# Mutating a minibinder against RuvA

The starting design was a 63-residue minibinder made of an N-terminal loop and two helices. It had no well-defined position on its target, RuvA, a subunit of the Holliday junction branch migration complex.

Target sequence: MIHHLKGQLIEKNPTYVVIECNGIGYYINISLHTFSLIPDSEAVSVYTHLQVKEDSHTLYGFAEKSEREIFRLLISVSGVGTSTARMMLSSLQPREVTEAIASEDVATIQSVKGIGAKTAQRVILDLKDKVLKVLGDDEVFVSQSNTNKEEALSALEILGYNRRQAGKVVEKILKEDPESTVESIIKMALKKL

Starting design: HLLVSGLDPETQFLLYAAHEVLEERRARGGSDEASDRDDNRMLDDAFARADRDFRRWRRRQAQ

Backbone model:
């Protein structure tokens, strides 16, 4: 198993990268999401998934561990191969994939080119519990309000509000409704600020 | 051109919509109770448009 590769970025293409480590060039398939996150610097590190089949060994690369986890979940579904999973992660952000599965949003999953209604429903059926555990762990232990709070605070700060003052308002909003979305937090904060 | 790396694309659409409403509030000046209700309505409408624009943008990325 290859966990990650750290080396010199030799080639960068929307569908692959070549990373050279100690004289060995690794050809690594990527999504458009990962392509957008890989810097054009000489040194790069990517997380990997090695797909082993009887007649091939294929590397898939990810800028984030969370994208790799989602990729592995997706390919575990009957009828979802590595090509389909790459298309999903090229068409949707990793968070959009998990949220669509958790909310049973068939339309969003089906919007990915090459995914029909039957496959979209199977993805949701097979992965909803696994994705809910991941989202629930984040919300229960890390608190989704902490992640949403920071995103909303960054947005309010860019809009010109003092972060300390905005923070007090956001904390009040989250105390009254801990499950507030980023949209709701920003909207409610702007009405009070 | 309020695009900032590090924010989710959905948040960026909301930020742009909010900025436009805030610029209109500044240009109008002072406020009273009736004006505050109108501003809140404008913000709600702007966020609804931002959500539609974000979803349209997201679909274009899939194609």
């Amino acid at each position: 198993m290859i966990h990650h590769l750290k080396g010199q970025l030799i080639e960068k293409n929307p569908t692959y990268v070549v990373i050279e480590c100690n004289g060995i060039g690794y050809y690594i398939n990527i999504s458009l999401h990962t392509f957008s996150l890989i810097p054009d610097s000489e040194a790069v590190s990517v997380y990997t998934h090695l797909q082993v089949k009887e007649d091939s060994h294929t590397l898939y690369g990810f800028a984030e561990k969370s994208e790799r986890e989602i990729f592995r979940l997706l390919i575990s579904v009957s009828g979802v191969g590595t090509s389909t999973a790459r298309m999903m992660l090229s068409s949707l952000q990793p968070r959009e994939v998990t949220e669509a599965i958790a909310s049973e949003d068939v339309a969003t999953i089906q919007s990915v080119k090459g995914i029909g209604a039957k496959t979209a429903q199977r993805v949701i059926l097979d992965l909803k519990d696994k994705v809910l555990k991941v989202l629930g762990d984040d919300e229960v232990f890390v608190s989704q309000s902490n992640t949403n709070k920071e995103e909303a605070l960054s947005a309010l700060e860019i809009l010109g509000y003092n972060r300390r003052q905005a923070g007090k308002v956001v904390e009040k909003i989250l105390k009254e409704d801990p499950e507030s979305t980023v949209e709701s937090i920003i909207k409610m904060a702007l009405k009070k600020l | 051109h309020l695009l900032v790396s590090g924010l989710d694309p959905e948040t960026q659409f909301l930020l742009y919509a909010a900025h436009e409403v805030l610029e209109e509030r500044r240009a109008r000046g002072g406020s009273d109770e009736a004006s505050d209700r109108d501003d809140n309505r404008m913000l709600d409408d702007a966020f609804a448009r931002a959500d539609r624009d974000f979803r349209r943008w997201r679909r274009r990325q899939a194609q």

Every structure and binding outcome described here came from computation, not from experiment. Each trial mutated the working design, meaning the best design up to that point, and was judged against it. Mutations always refer to the binder.

## Trial 1: L22F

L22F against the working design gave the predicted binding advantage to the working design. A leucine in helix 1 became a larger, more rigid phenylalanine. Neither version could be placed reliably on the target, so contacts could not explain the loss. Leu22 stayed.

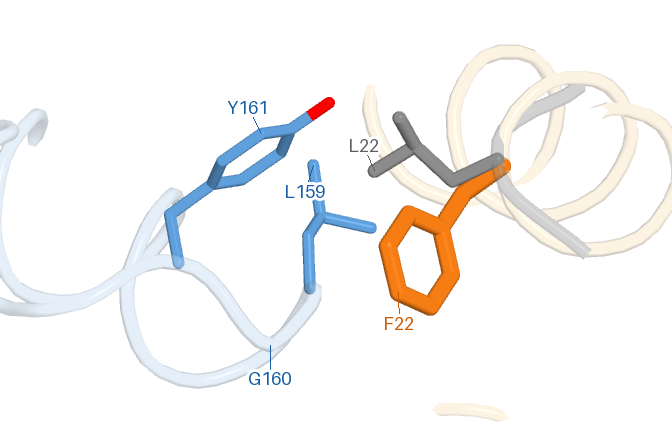
L22F is shown near target Leu159, Gly160 and Tyr161, with the old side chain in gray, the new one in orange and target residues in blue. Here and below, any dashes link polar atoms that lie close in one sampled model; the discussion ignores those that don't recur across predictions.

## Trial 2: N40Q

Bearing N40Q, the binder was predicted to bind with about the same strength. This helix 2 mutation preserved the amide and lengthened the side chain by a methylene group. The binder's placement remained uncertain, and Asn40 was retained.

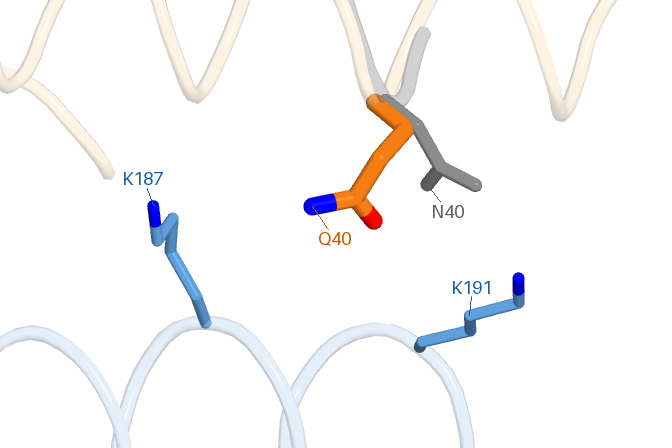
N40Q is shown with target Lys187 and Lys191.

## Trial 3: A62L

With A62L, the modelled binder appeared to hold the target about as tightly as before. Leucine added hydrophobic bulk at the far end of helix 2, but no definite binding arrangement emerged. The mutation was not carried forward.

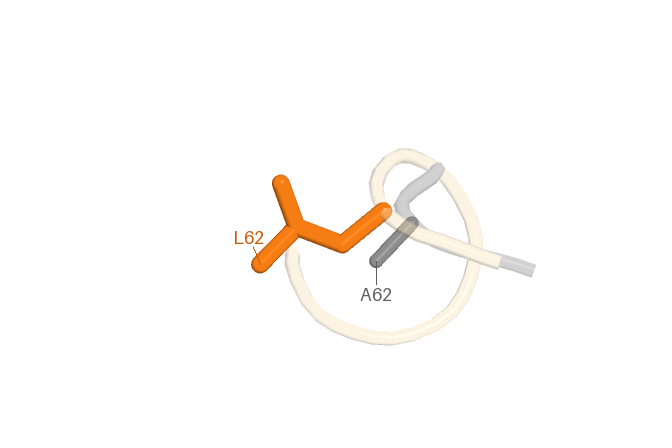
A62L is shown with no target residue close enough to draw.

## Trial 4: F47W

The F47W mutation reduced predicted affinity for the target. It replaced a phenyl ring in helix 2 with a bulkier indole. The larger ring may have been harder to accommodate, but there were no trustworthy contacts to support that idea. Phe47 stayed.

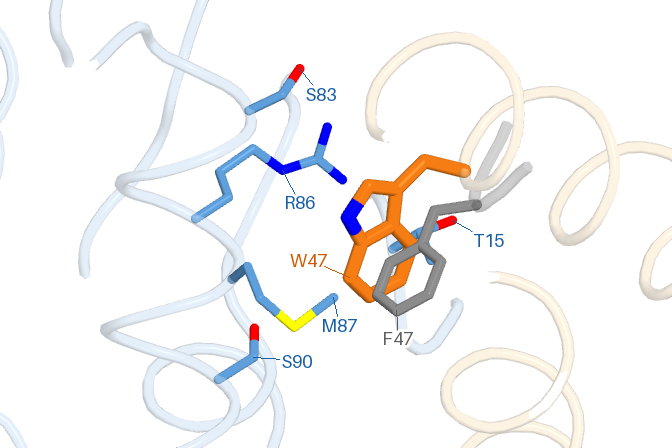
F47W is shown with target Thr15, Ser83, Arg86, Met87 and Ser90.

## Trial 5: D44G

In the D44G variant, computed binding was weaker than in the working design. Glycine removed a negative charge from helix 2, and its flexibility generally destabilizes helices. Either effect could have mattered, and with both complexes poorly defined, the cause remained open. Asp44 was retained.

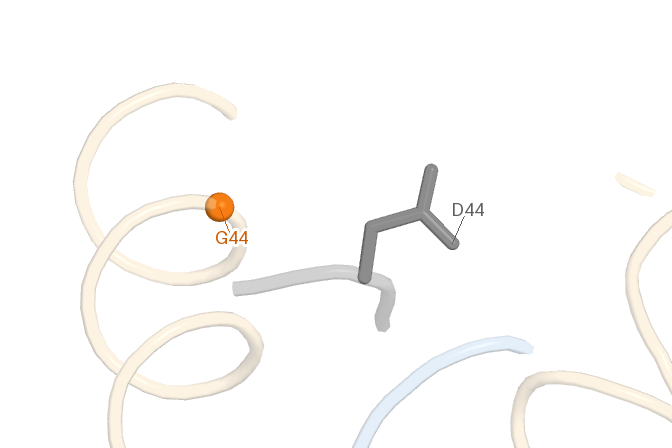
D44G is shown without target residues, as none lay close enough.

## Trial 6: L15V

L15V rendered the binder more potent in predicted binding. The design now took up a definite position, with Val15 in helix 1 resting against Ala155 and Leu159 on a target helix.

Valine is hydrophobic like leucine, but shorter. A plausible inference is that the smaller side chain let the helices fit together, although the uncertain placement of Leu15 prevented a direct comparison. The variant became the working design.

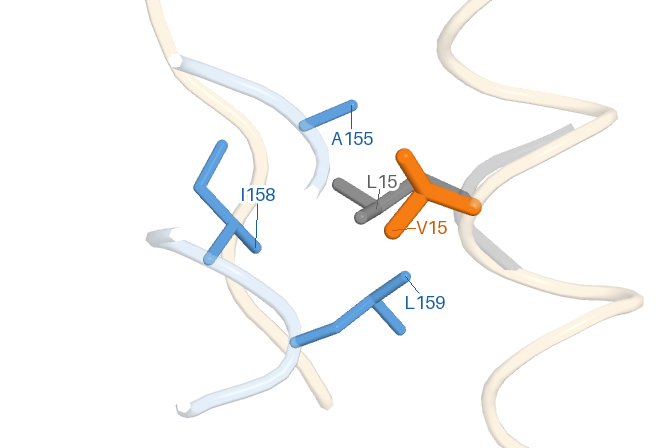
L15V is shown with target Ala155, Ile158 and Leu159.

## Trial 7: D8F and D36Q

D8F with D36Q, set against the working design, gave the variant a large predicted advantage. In the binder's loop, Asp8 had made a backbone hydrogen bond to target Glu151 while holding its own negative charge against that acidic residue. Phe8 preserved the hydrogen bond and lay against target Gln144, Ser145 and Glu151. In helix 2, Asp36 had lacked a lasting contact, whereas Gln36 grazed target Lys191. The binder also shifted on the target.

Trading charge repulsion for aromatic packing offered a reasonable explanation, but neither mutation was tested alone, so neither could take the credit. Both were carried forward.

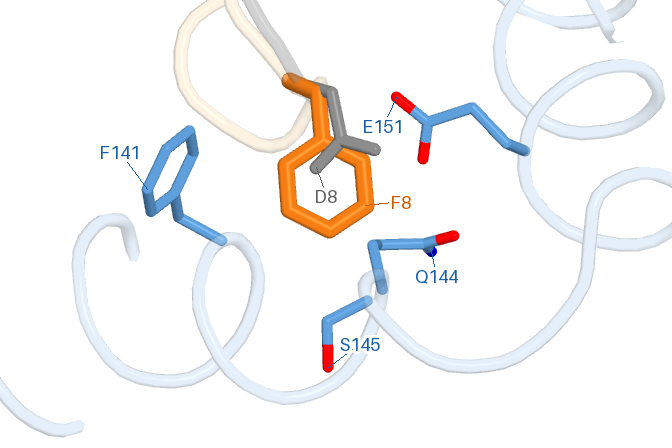
D8F is shown with target Phe141, Gln144, Ser145 and Glu151.

## Trial 8: D44E

Bearing D44E, the binder was predicted to bind far less strongly. Asp44 in helix 2 had formed salt bridges with target Lys187 and Lys191. Glu44 still paired with Lys191 but merely leaned against Lys187, and the binder moved.

Because the charge was unchanged, geometry was the likely cause: the shorter aspartate seemed to put its carboxylate where these lysines could share it. Asp44 stayed.

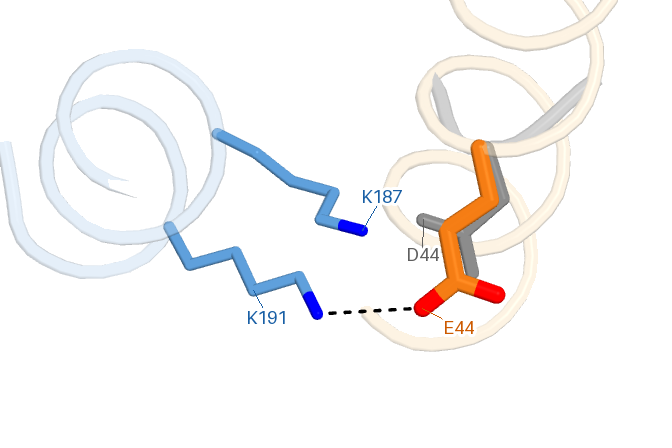
D44E is shown with target Lys187 and Lys191.

## Trial 9: D39F

With D39F, the modelled binder appeared to grip the target more tightly. Asp39 in helix 2 had made no consistent contact, while Phe39 packed against target Leu190. The binder's position adjusted, and its Leu43 gained contact with target Lys191.

An aromatic ring can cover a leucine side chain in a way that a water-seeking carboxylate cannot, so the gain probably reflected a wider hydrophobic interface. D39F joined the working design.

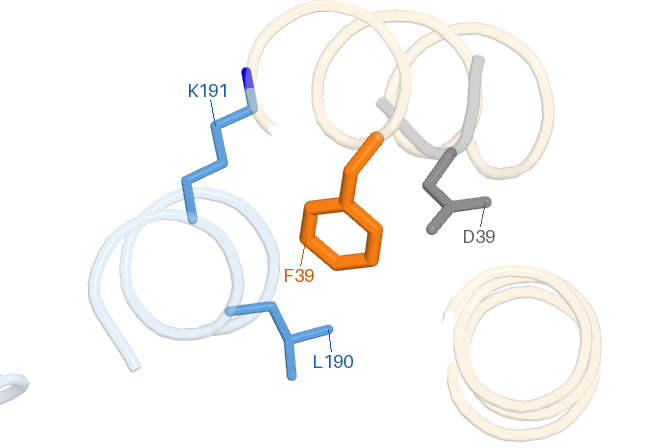
D39F is shown with target Leu190 and Lys191.

## Trial 10: R25F

The R25F mutation was roughly neutral for predicted affinity. Arg25 in helix 1 had only brushed target Leu190, and after a shift of the binder, Phe25 found no lasting partner. The position seemed peripheral, leaving the new ring little to cover. Arg25 was retained.

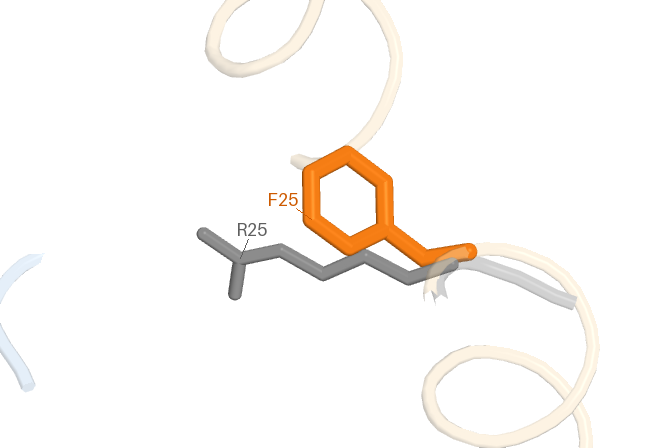
R25F is shown with no target residue near enough to include.

## Trial 11: D51M

In the D51M variant, computed binding was stronger than in the working design. Asp51 in helix 2 had put a negative charge near target Glu183. Met51 packed against that glutamate instead, while binder Phe47 lost its contact with it.

Methionine is uncharged and flexible, and can lie along the carbon portion of a glutamate side chain. Relief of repulsion, together with this packing, probably outweighed the lost contact. D51M was carried forward.

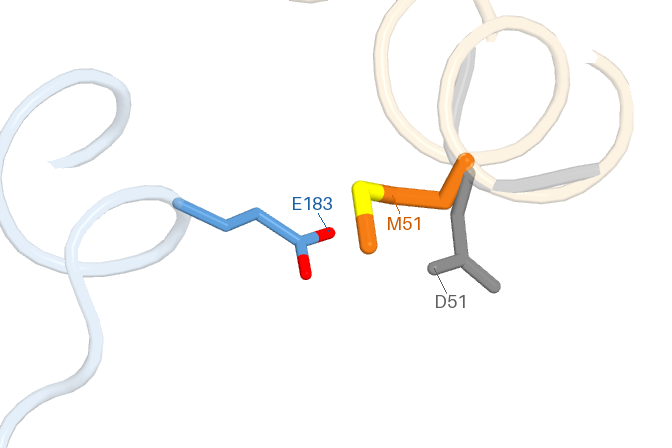
D51M is shown with target Glu183.

## Trial 12: L22P and D44P

L22P and D44P together rendered the binder far less potent in predicted binding. Binder Leu22 had rested on target Leu159, and binder Asp44 had paired with target Lys187 and Lys191. The variant no longer had a reliable placement.

Proline lacks the backbone NH needed for helical hydrogen bonding, and here one entered each helix. Distorted helices and the loss of useful side chains could both have contributed, and the mutations' effects could not be separated. Neither was kept.

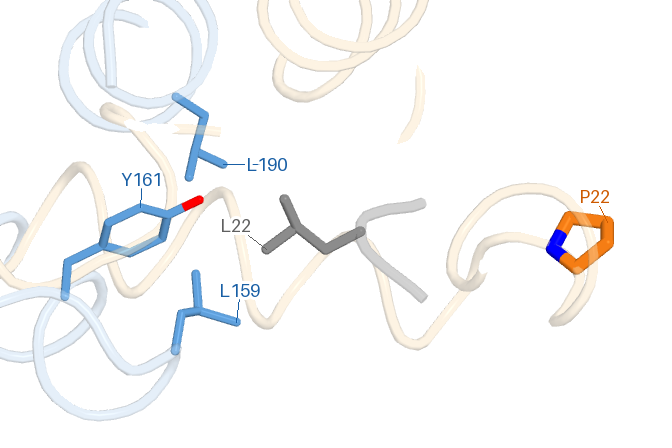
L22P is overlaid on the working design's position, with target Leu159, Tyr161 and Leu190.

## Trial 13: Q36E and M51H

Q36E with M51H, set against the working design, left the working design far ahead in predicted binding. Both sites lay in helix 2. Gln36 had by now formed a hydrogen bond to the backbone of target Lys191, whereas Glu36 held no steady contact. His51 packed against target Glu183 as Met51 had, and added a hydrogen bond to it. As the binder shifted, its Phe47 regained target Glu183 and its Phe8 lost target Gly7.

Glutamate cannot donate a side-chain hydrogen bond as glutamine can, and a rigid histidine may have fitted less easily than methionine. The blame could not be assigned to either alone, and both were discarded.

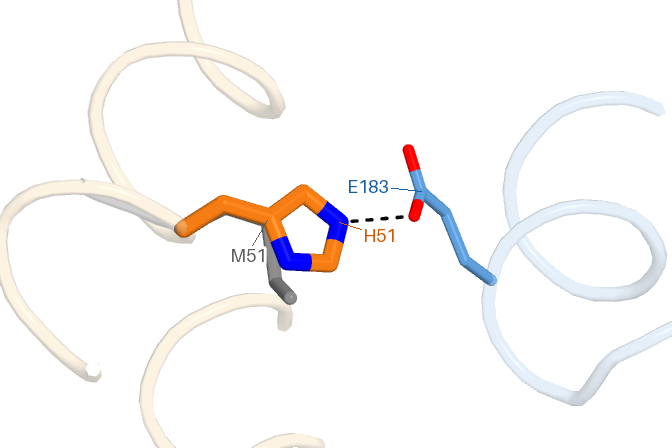
M51H is shown with target Glu183.

## Trial 14: T11R

Bearing T11R, the binder was predicted to bind much less strongly. Thr11 in helix 1 had sat against target Glu151 and hydrogen-bonded to it. Arg11 formed a salt bridge with Glu151 and touched target Ser154 and Ala155. However, the binder moved, its Leu7 lost Ser154 and Ala155, and its Leu2 lost target Ile158.

The long arginine apparently displaced the binder's own loop from the target helix, at a cost the salt bridge did not repay. Thr11 stayed.

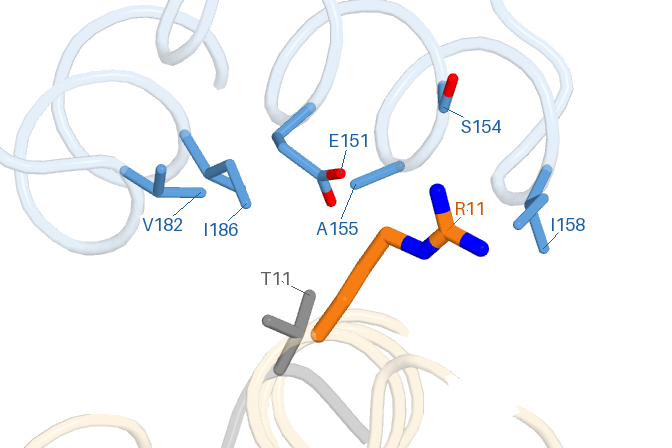
T11R is shown with target Glu151, Ser154, Ala155, Ile158, Val182 and Ile186.

## Trial 15: L3F

With L3F, the modelled binder appeared to bind about as tightly as the working design. At this loop position, leucine and phenylalanine alike only skimmed target Ile158, suggesting that the side chain contributed little. The binder shifted and its Phe8 lost contact with target Lys6, without a clear net cost. Leu3 was retained.

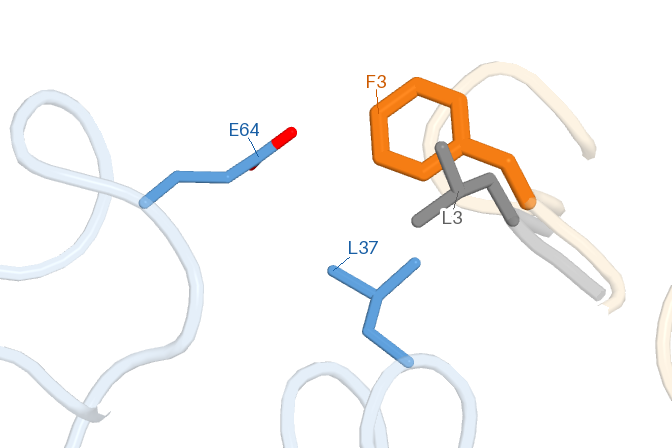
L3F is shown with target Leu37 and Glu64.

## Trial 16: L43K

The L43K mutation sharply reduced predicted affinity. Leu43 in helix 2 had nestled among target Lys187, Leu190 and Lys191. Lys43 still touched Lys187 and Leu190, and hydrogen-bonded to the Lys187 backbone. Nearby, however, binder Gln36 lost its hydrogen bond to target Lys191, binder Asn40 lost its packing there, and binder Asp44 lost its salt bridge to target Lys187.

Leucine probably suited the hydrocarbon stems of the target's lysines, whereas another positive charge among them seemed to unsettle the surrounding network. Leu43 stayed.

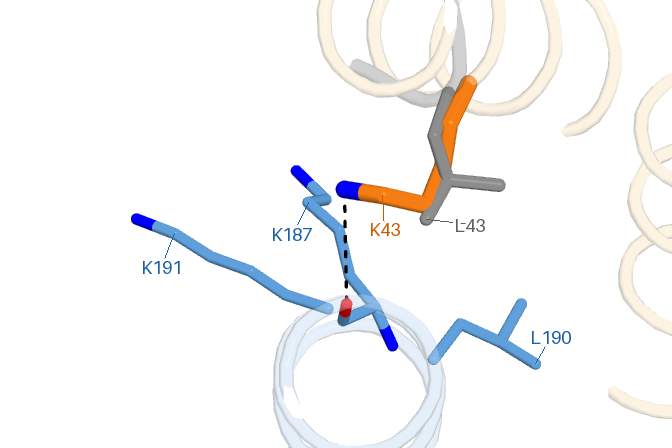
L43K is shown with target Lys187, Leu190 and Lys191.

## The final design: D8F, L15V, D36Q, D39F and D51M

The best design overall was the one reached in trial 11. Its predicted binding was far better than that of the starting design, and its modelled interface was well defined.

Final design: HLLVSGLFPETQFLVYAAHEVLEERRARGGSDEASQRDFNRMLDDAFARAMRDFRRWRRRQAQ

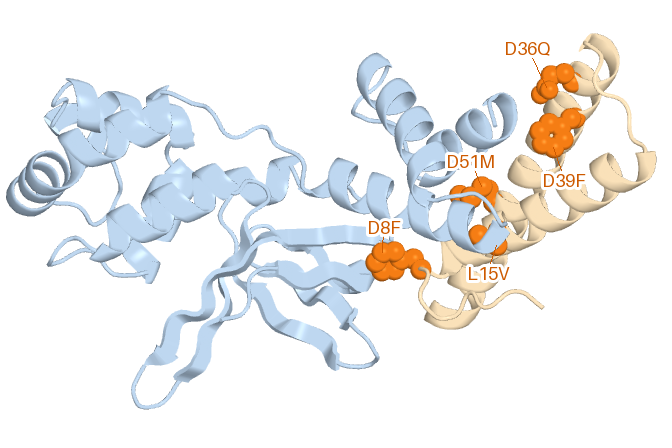
The whole final complex is shown with the target in pale blue, the binder in pale orange and the side chains that differ from the start as orange spheres.

## What this target wants from a binder

The predictions favored a binder that covered the helical target surfaces from Glu151 to Leu159 and from Val182 to Lys191. Along the first, compact side chains did best at binder positions 11 and 15: threonine hydrogen-bonded to target Glu151, and valine met target Ala155 and Leu159. Binder Leu2, Leu7, Ala18 and Leu22 supplied the surrounding hydrophobic contacts. Binder Phe8, introduced only alongside Gln36, ended up against target Lys6, Gly7, Ala43 and Glu151.

Along the second, the predictions favored nonpolar packing beside precisely placed polar groups. On the binder, this meant an aromatic Phe39 against target Leu190, a hydrophobic Leu43 and a short, acidic Asp44 at target Lys187 and Lys191, and an uncharged Met51 beside target Glu183. Binder Phe47 covered target Ile186 and Lys187, while binder Gln36 and Asn40 met target Lys191.

The predictions argued against aspartate beside the target's glutamates, a long arginine at position 11, a positive charge at 43 and every replacement tried at 44. Larger rings at 22 and 47 also fared poorly, though only tested before the binder had a settled position, and so did paired prolines in the helices. A new hydrogen bond or salt bridge was not favored when it came at the expense of established contacts nearby.